# Shaping a nanobody for a DUF4926 domain-containing protein

The target is a DUF4926 domain-containing protein.

Target sequence: MDERFLVELTYKGEVLKYDAEVRNYGYVQKVAVDIDGLLVQFEPDEEGCYRALISPEQVNSKDNKLEIGLLQAIAQKLESLQP

Starting nanobody, numbered sequentially along its chain: QVQLVESGGGMVQPGGSLRLSCAASGFTFSDYSMSWVRRAPGKGPEWVSYIDNLGSVILYADSVKGRFTISRDNAKNTLYLQMNSLKPEDTALYYCARGNPDSFGPDYWGQGTQVTVSS

Predicted structure:
Amino acid sequence: MDERFLVELTYKGEVLKYDAEVRNYGYVQKVAVDIDGLLVQFEPDEEGCYRALISPEQVNSKDNKLEIGLLQAIAQKLESLQP
Amino acid sequence: QVQLVESGGGMVQPGGSLRLSCAASGFTFSDYSMSWVRRAPGKGPEWVSYIDNLGSVILYADSVKGRFTISRDNAKNTLYLQMNSLKPEDTALYYCARGNPDSFGPDYWGQGTQVTVSS
């Protein structure tokens, strides 16, 4: 069973809210975040910091809505939600 | 002066591992995204992996995903590429490349370090 929650953050002066889902892969939890229809996977590194793993296709698409700064802010928010 | 010095290349058998390093100087390393680019004999450049300035956004080419791991240590001004499960087609000159944090294209790269995977 995957858990769903809302990621809320302020980015460039605007409050943004994105649906997120915890996905369990045995001993590892990953978080999938829906950024305006684009599903981006965030996974913890060895130190427990989250990182977005995106594909070149997502970056090079004409419909590319991803900003590096937004992904960085979401990763930081996810890290702040960890106990 | 901007300098990027790659090291850690060498000869290895298929299935082996190598860890490449890139020592950066002459700029504020933590303000820039970094990439690894490789050039095999007789081929044009092939992008391998990207990491943003904070280490929060990472991309891999499909050909290396699951086998290579990019990382950076901003305190040491160093970029790394851990290469596992190496294959003969990974044979190439590997370059460390710098880019702006809001861009995926490089604006500077080093001289490269040779990786040779041979049976």

The structures and binding effects described here may be plausible, but all are computed rather than measured.

## CDR2 and CDR3 at the target's helices

In which direction does Asn53His, in the binder's CDR2 loop, move binding? Downward: predicted binding deteriorates. Asn53 hydrogen-bonds to Gln72 on a target helix, whereas the histidine variant cannot be placed reliably. The bulkier ring probably cannot reproduce the amide's bonding geometry. The starting design remains the reference, the best design so far.

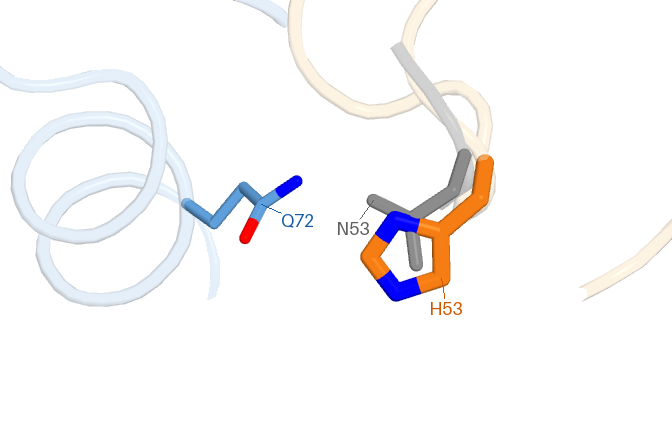
Asn53His beside target Gln72, with the old side chain gray, the new one orange and the target's residues blue. In every panel, a dashed line is a polar contact in that particular model; the text goes by what most predictions agree on, which may be fewer bonds.

Does Phe104Tyr, in CDR3, make the nanobody bind less or more avidly than the reference? About equally avidly, by prediction. Phenylalanine rests against target Val59 and Ile68. Tyrosine keeps both, reaches target Ile54 and hydrogen-bonds to the backbone of target Leu66. The cost of stripping water from its hydroxyl may offset those gains, and the substitution is not kept.

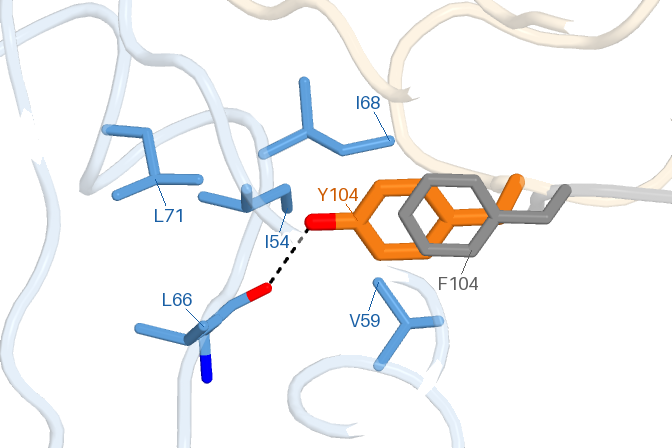
Phe104Tyr among target Ile54, Val59, Leu66, Ile68 and Leu71.

Does Phe104Met give the target a stronger partner? No, a weaker one is predicted, so the reference stands. The ring's fit against target Val59 and Ile68 gives way to an uncertain binding mode. Methionine is hydrophobic too, which suggests that this patch prefers a broad, rigid aromatic surface.

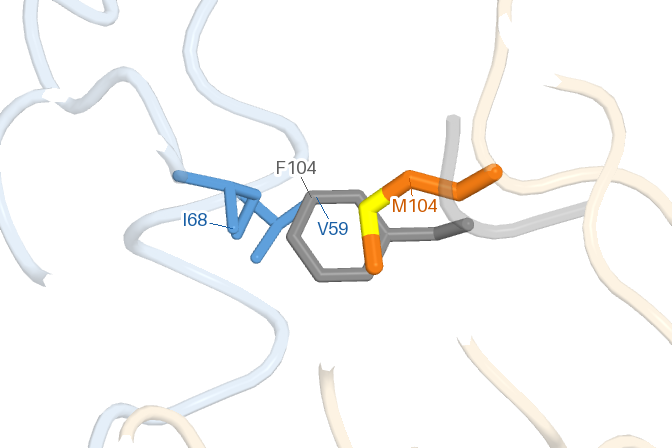
Phe104Met beside target Val59 and Ile68.

Should we expect Gly55Ser + Phe104Tyr, in CDR2 and CDR3, to leave binding intact or change it? Change it for the better, the prediction says, and the pair becomes the reference. Binder Gly55 only grazes target Arg51, while serine forms a backbone hydrogen bond to it. Tyr104 again adds contacts with target Ile54 and Leu66. Since tyrosine alone is neutral, the serine seems to matter, though it may need the tyrosine to help.

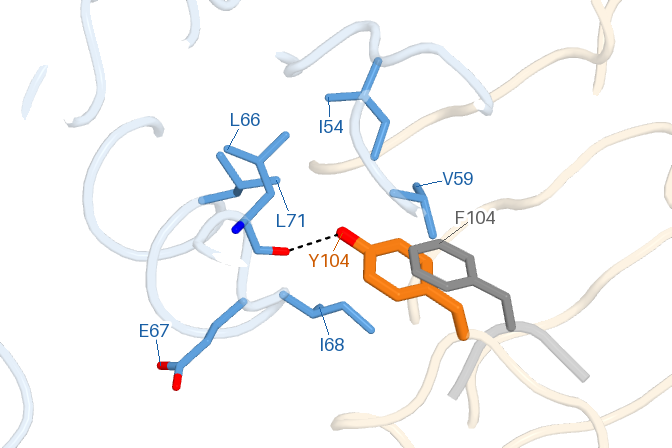
Phe104Tyr with target Ile54, Val59, Leu66, Glu67, Ile68 and Leu71.

## Around target Gln72, Ile54 and Ile68

Is the CDR2 pair Asn53Thr + Leu54His affinity-enhancing, affinity-reducing or neutral? Strongly affinity-reducing, as modelled, and it is dropped. In the reference, binder Asn53 hydrogen-bonds to target Gln72 while Leu54 leans on the same residue. The variant has no dependable placement. Threonine may lack the reach and histidine the nonpolar shape, but their effects cannot be separated.

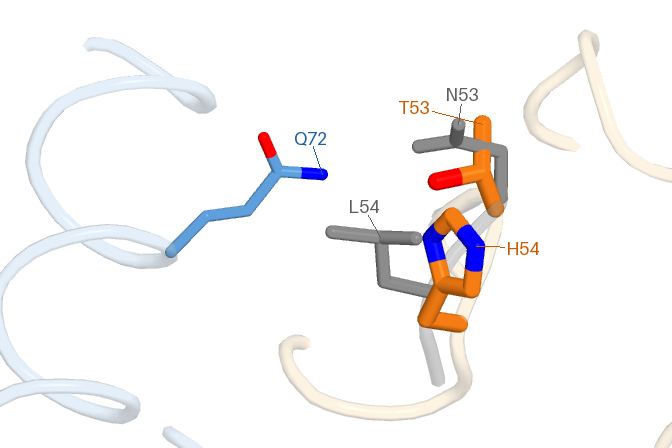
Asn53Thr + Leu54His near target Gln72, overlaid on the earlier design's pose.

Suppose CDR2 carried Val57Phe: would the nanobody be a poorer binder? Yes, a far poorer one by prediction, so valine stays. It nestles against target Ile54 and Leu71, where a strand meets a helix. With phenylalanine no convincing complex emerges, plausibly because the ring overfills that space.

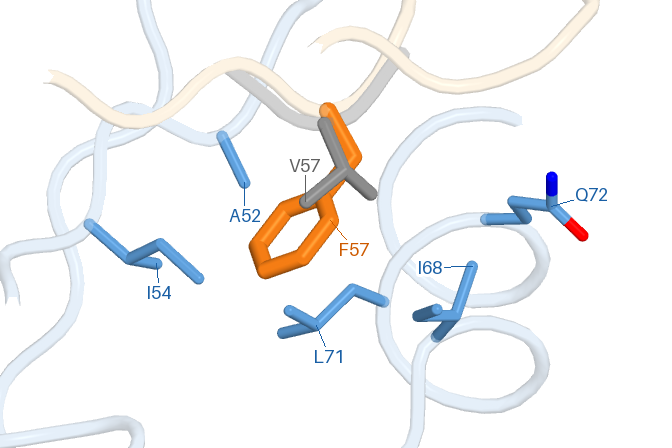
Val57Phe overlaid on the earlier pose, with target Ala52, Ile54, Ile68, Leu71 and Gln72.

Which way does binding go with Leu59Asn, further along CDR2? Sharply downward in the prediction, and leucine is retained. It lies across target Ile54, Ser55, Pro56 and Val59, while the asparagine variant's position is unresolved. Asparagine is similar in size, but its polar amide is probably a poor cover for this largely nonpolar surface.

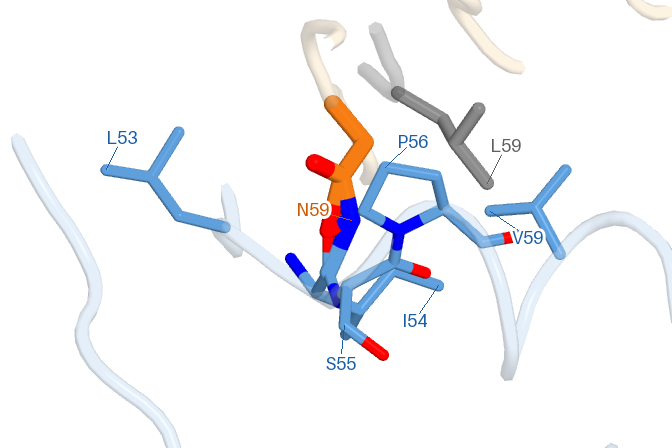
Leu59Asn with target Leu53, Ile54, Ser55, Pro56 and Val59.

With Pro101Gly in CDR3, does the nanobody bind less or more avidly? Far less avidly, as computed, and the reference holds. Proline merely brushes target Ile68, so direct contact hardly explains why the variant loses a well-defined fit. Proline restricts the backbone and glycine frees it, so the loop may lose a useful shape.

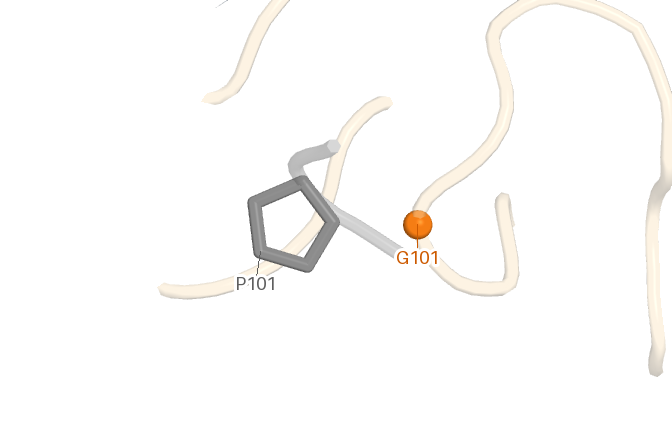
Pro101Gly overlaid on the earlier pose, with no target residue near enough to draw.

Would Leu54Ser + Val57Ala, both in CDR2, offer the target a stronger partner? No, a much weaker one is predicted, and neither is kept. Binder Leu54 contacts target Gln72, and Val57 meets target Ile54 and Leu71. Shrinking both leaves no trustworthy arrangement, probably through lost packing surface, though either substitution could be responsible.

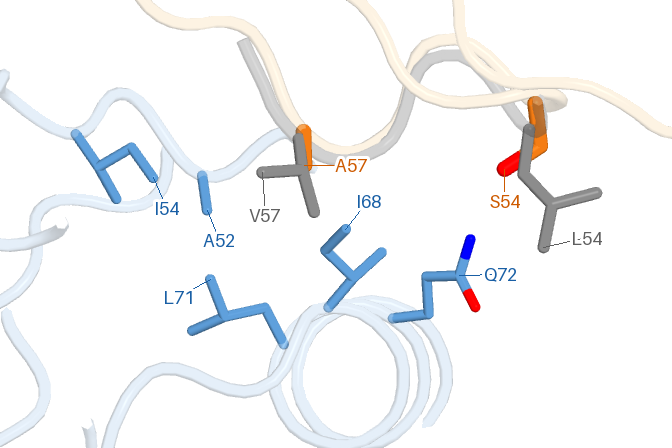
Leu54Ser + Val57Ala overlaid on the earlier pose, with target Ala52, Ile54, Ile68, Leu71 and Gln72.

Does Asn53His leave binding intact or change it, now that the binder carries Ser55 and Tyr104? It changes predicted binding much for the worse and is set aside again. Asparagine's hydrogen bond to target Gln72 once more gives way to an uncertain complex. Gains elsewhere apparently cannot compensate.

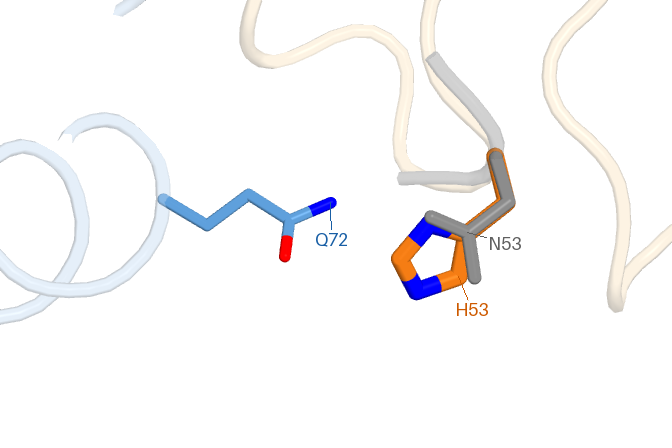
Asn53His beside target Gln72, overlaid on the earlier pose.

How should we classify the effect on affinity of Asn53Pro + Pro101Leu, spanning CDR2 and CDR3? As strongly affinity-reducing in the prediction, leaving the reference unchanged. The original residues bond to target Gln72 and skim target Ile68, respectively, and the variant cannot be positioned with confidence. Proline lacks asparagine's amide, and both loops may change shape, so neither substitution can be singled out.

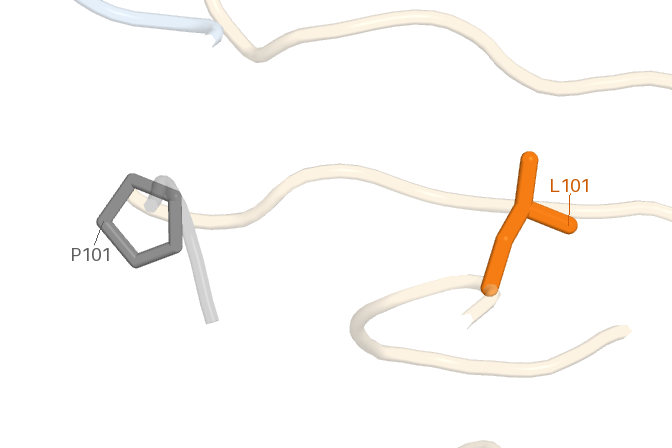
Pro101Leu overlaid on the earlier pose, with no target residue close enough to show.

## CDR2 along the target's strand

If Ile58Leu were present in CDR2, would this be a poorer binder? No, a better one is predicted, and it becomes the reference. Both residues form backbone-to-backbone hydrogen bonds with target Ala52 and Ile54 and touch target Arg51. Leucine gives up contact with target Leu53, and binder Ser55 loses its bond to target Arg51. These losses do not explain the gain, although moving the side chain's branch point outward might ease the fit.

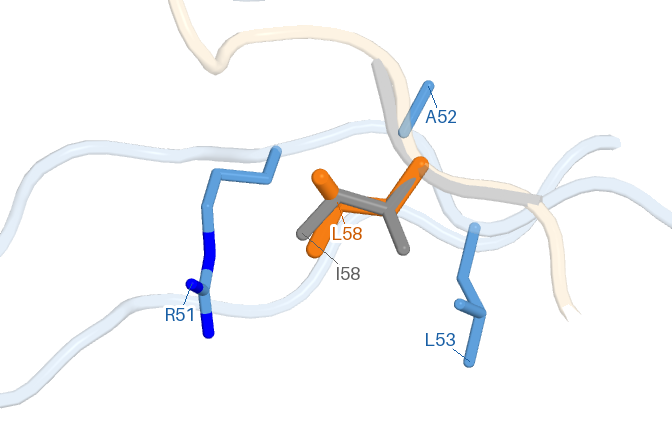
Ile58Leu beside target Arg51, Ala52 and Leu53.

In what direction does the neighboring Val57Trp shift binding? Steeply downward, as modelled, so it is discarded. Valine's fit against target Ile54 and Leu71 is replaced by no clear binding mode. Together with the phenylalanine round, this suggests too little room for an aromatic ring.

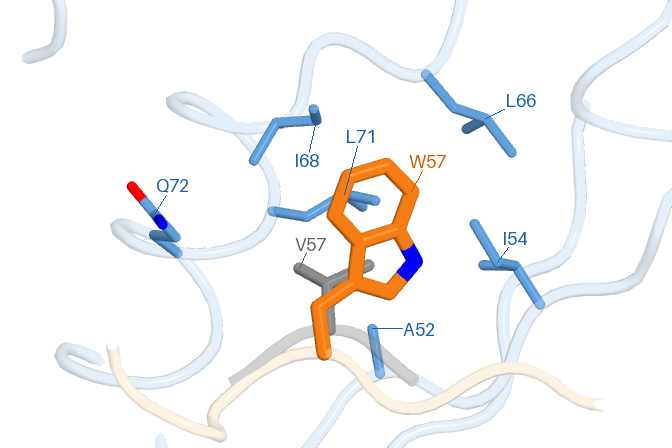
Val57Trp overlaid on the earlier pose, with target Ala52, Ile54, Leu66, Ile68, Leu71 and Gln72.

Does the Leu59Arg variant bind less or more avidly than the reference? Much less avidly, by prediction, and leucine stays. Here it covers target Ile54, Ser55 and Pro56, whereas the arginine variant finds no reliable seat. Both a charged and a neutral polar replacement fare badly, pointing to a need for hydrophobic character.

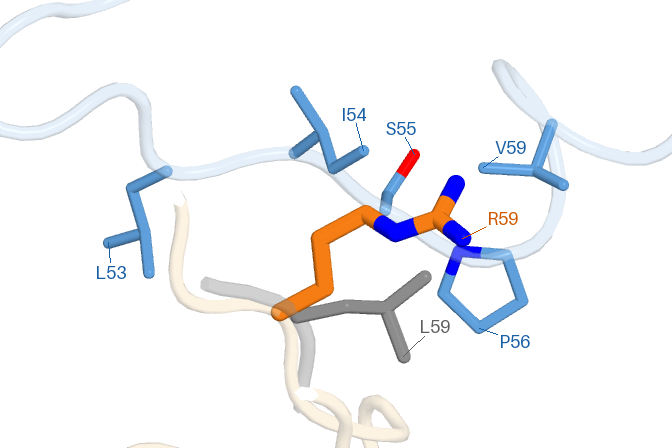
Leu59Arg overlaid on the earlier pose, with target Leu53, Ile54, Ser55, Pro56 and Val59.

Does the target gain a stronger partner from Leu58Ser? No, a far weaker one is expected, and the reference stands. Binder Leu58 lies against target Arg51 and pairs its backbone with target Ala52 and Ile54. Serine has the same backbone groups, yet its complex is poorly defined. A larger nonpolar side chain may be needed to support that pairing and shield it from water.

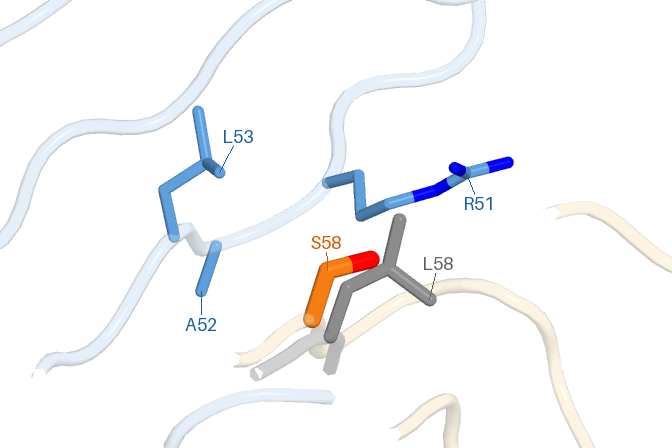
Leu58Ser beside target Arg51, Ala52 and Leu53.

## CDR3 around binder Tyr104

Should Gly105Asp, in CDR3, leave binding intact or change it? It changes predicted binding for the better and joins the reference. Neither residue holds a steady contact with the target, although binder Leu58 now touches target Leu53. Direct contacts offer no explanation, but replacing a flexible glycine might steady the loop beside Tyr104.

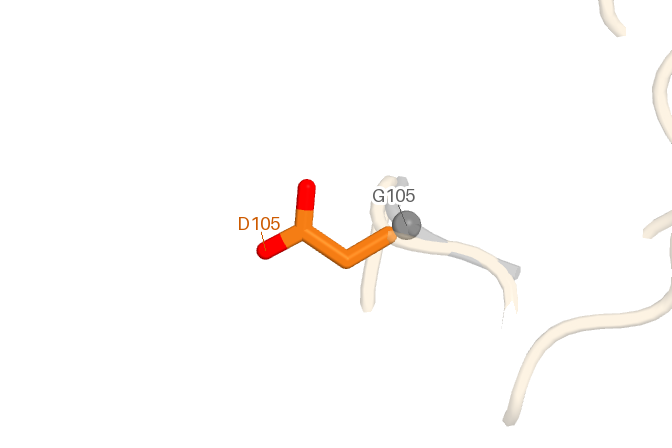
Gly105Asp, with no target residue near enough to draw.

Does Gly99Ser, also in CDR3, count as affinity-enhancing, affinity-reducing or neutral? Affinity-enhancing, as computed, and it is carried forward. Neither glycine nor serine engages the target consistently here. Meanwhile, binder Ser56 loses contact with target Gln72, and binder Leu58 with target Leu53. The contacts again leave the gain unexplained, and a stiffer loop is only a possibility.

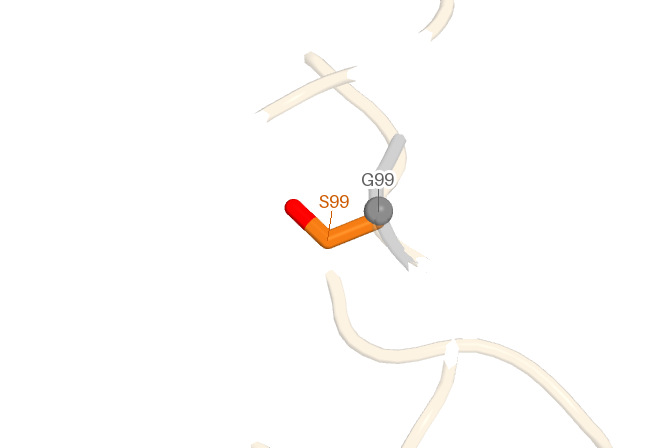
Gly99Ser, with no target residue close enough to show.

## The whole interface

The best design overall carries Gly55Ser + Ile58Leu + Gly99Ser + Phe104Tyr + Gly105Asp. It is predicted to bind far better than the start, with a confidently modelled interface.

Final sequence: QVQLVESGGGMVQPGGSLRLSCAASGFTFSDYSMSWVRRAPGKGPEWVSYIDNLSSVLLYADSVKGRFTISRDNAKNTLYLQMNSLKPEDTALYYCARSNPDSYDPDYWGQGTQVTVSS

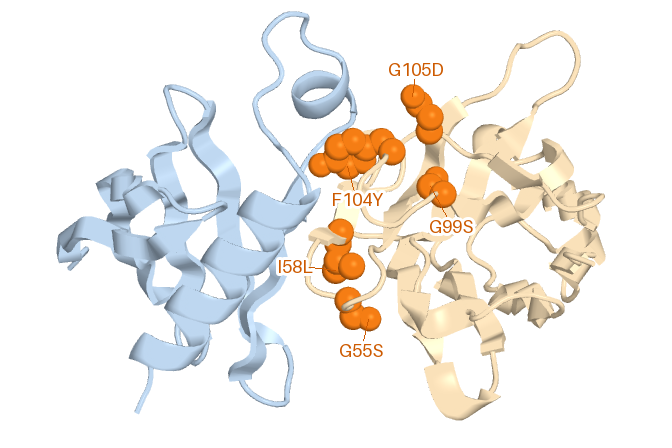
The final complex, with the target pale blue, the binder pale orange and side chains that differ from the start as orange spheres.

The predictions favor a binder whose CDR2 pairs with the target's strand, through backbone hydrogen bonds from Ser56 to target Ala52 and from Leu58 to target Ala52 and Ile54. Aliphatic side chains accompany that pairing: a compact valine at binder position 57, leucine in preference to isoleucine at 58, and leucine at 59. Binder Asp52 and Asn53 supply hydrogen bonds to target Gln72, with Leu54 resting alongside. From the framework, Trp47 meets target Val59 and Tyr60 meets target Leu53. Binder Asp62 sits near the like-charged target Glu57, a possible liability that no round tests.

In CDR3, the predictions favor an aromatic ring at 104 against target Val59 and Ile68, proline at 101, and serine at 99 and aspartate at 105 over glycine. They argue against histidine at binder position 53, large rings at 57, serine at 58, polar or charged residues at 59, glycine at 101 and methionine at 104.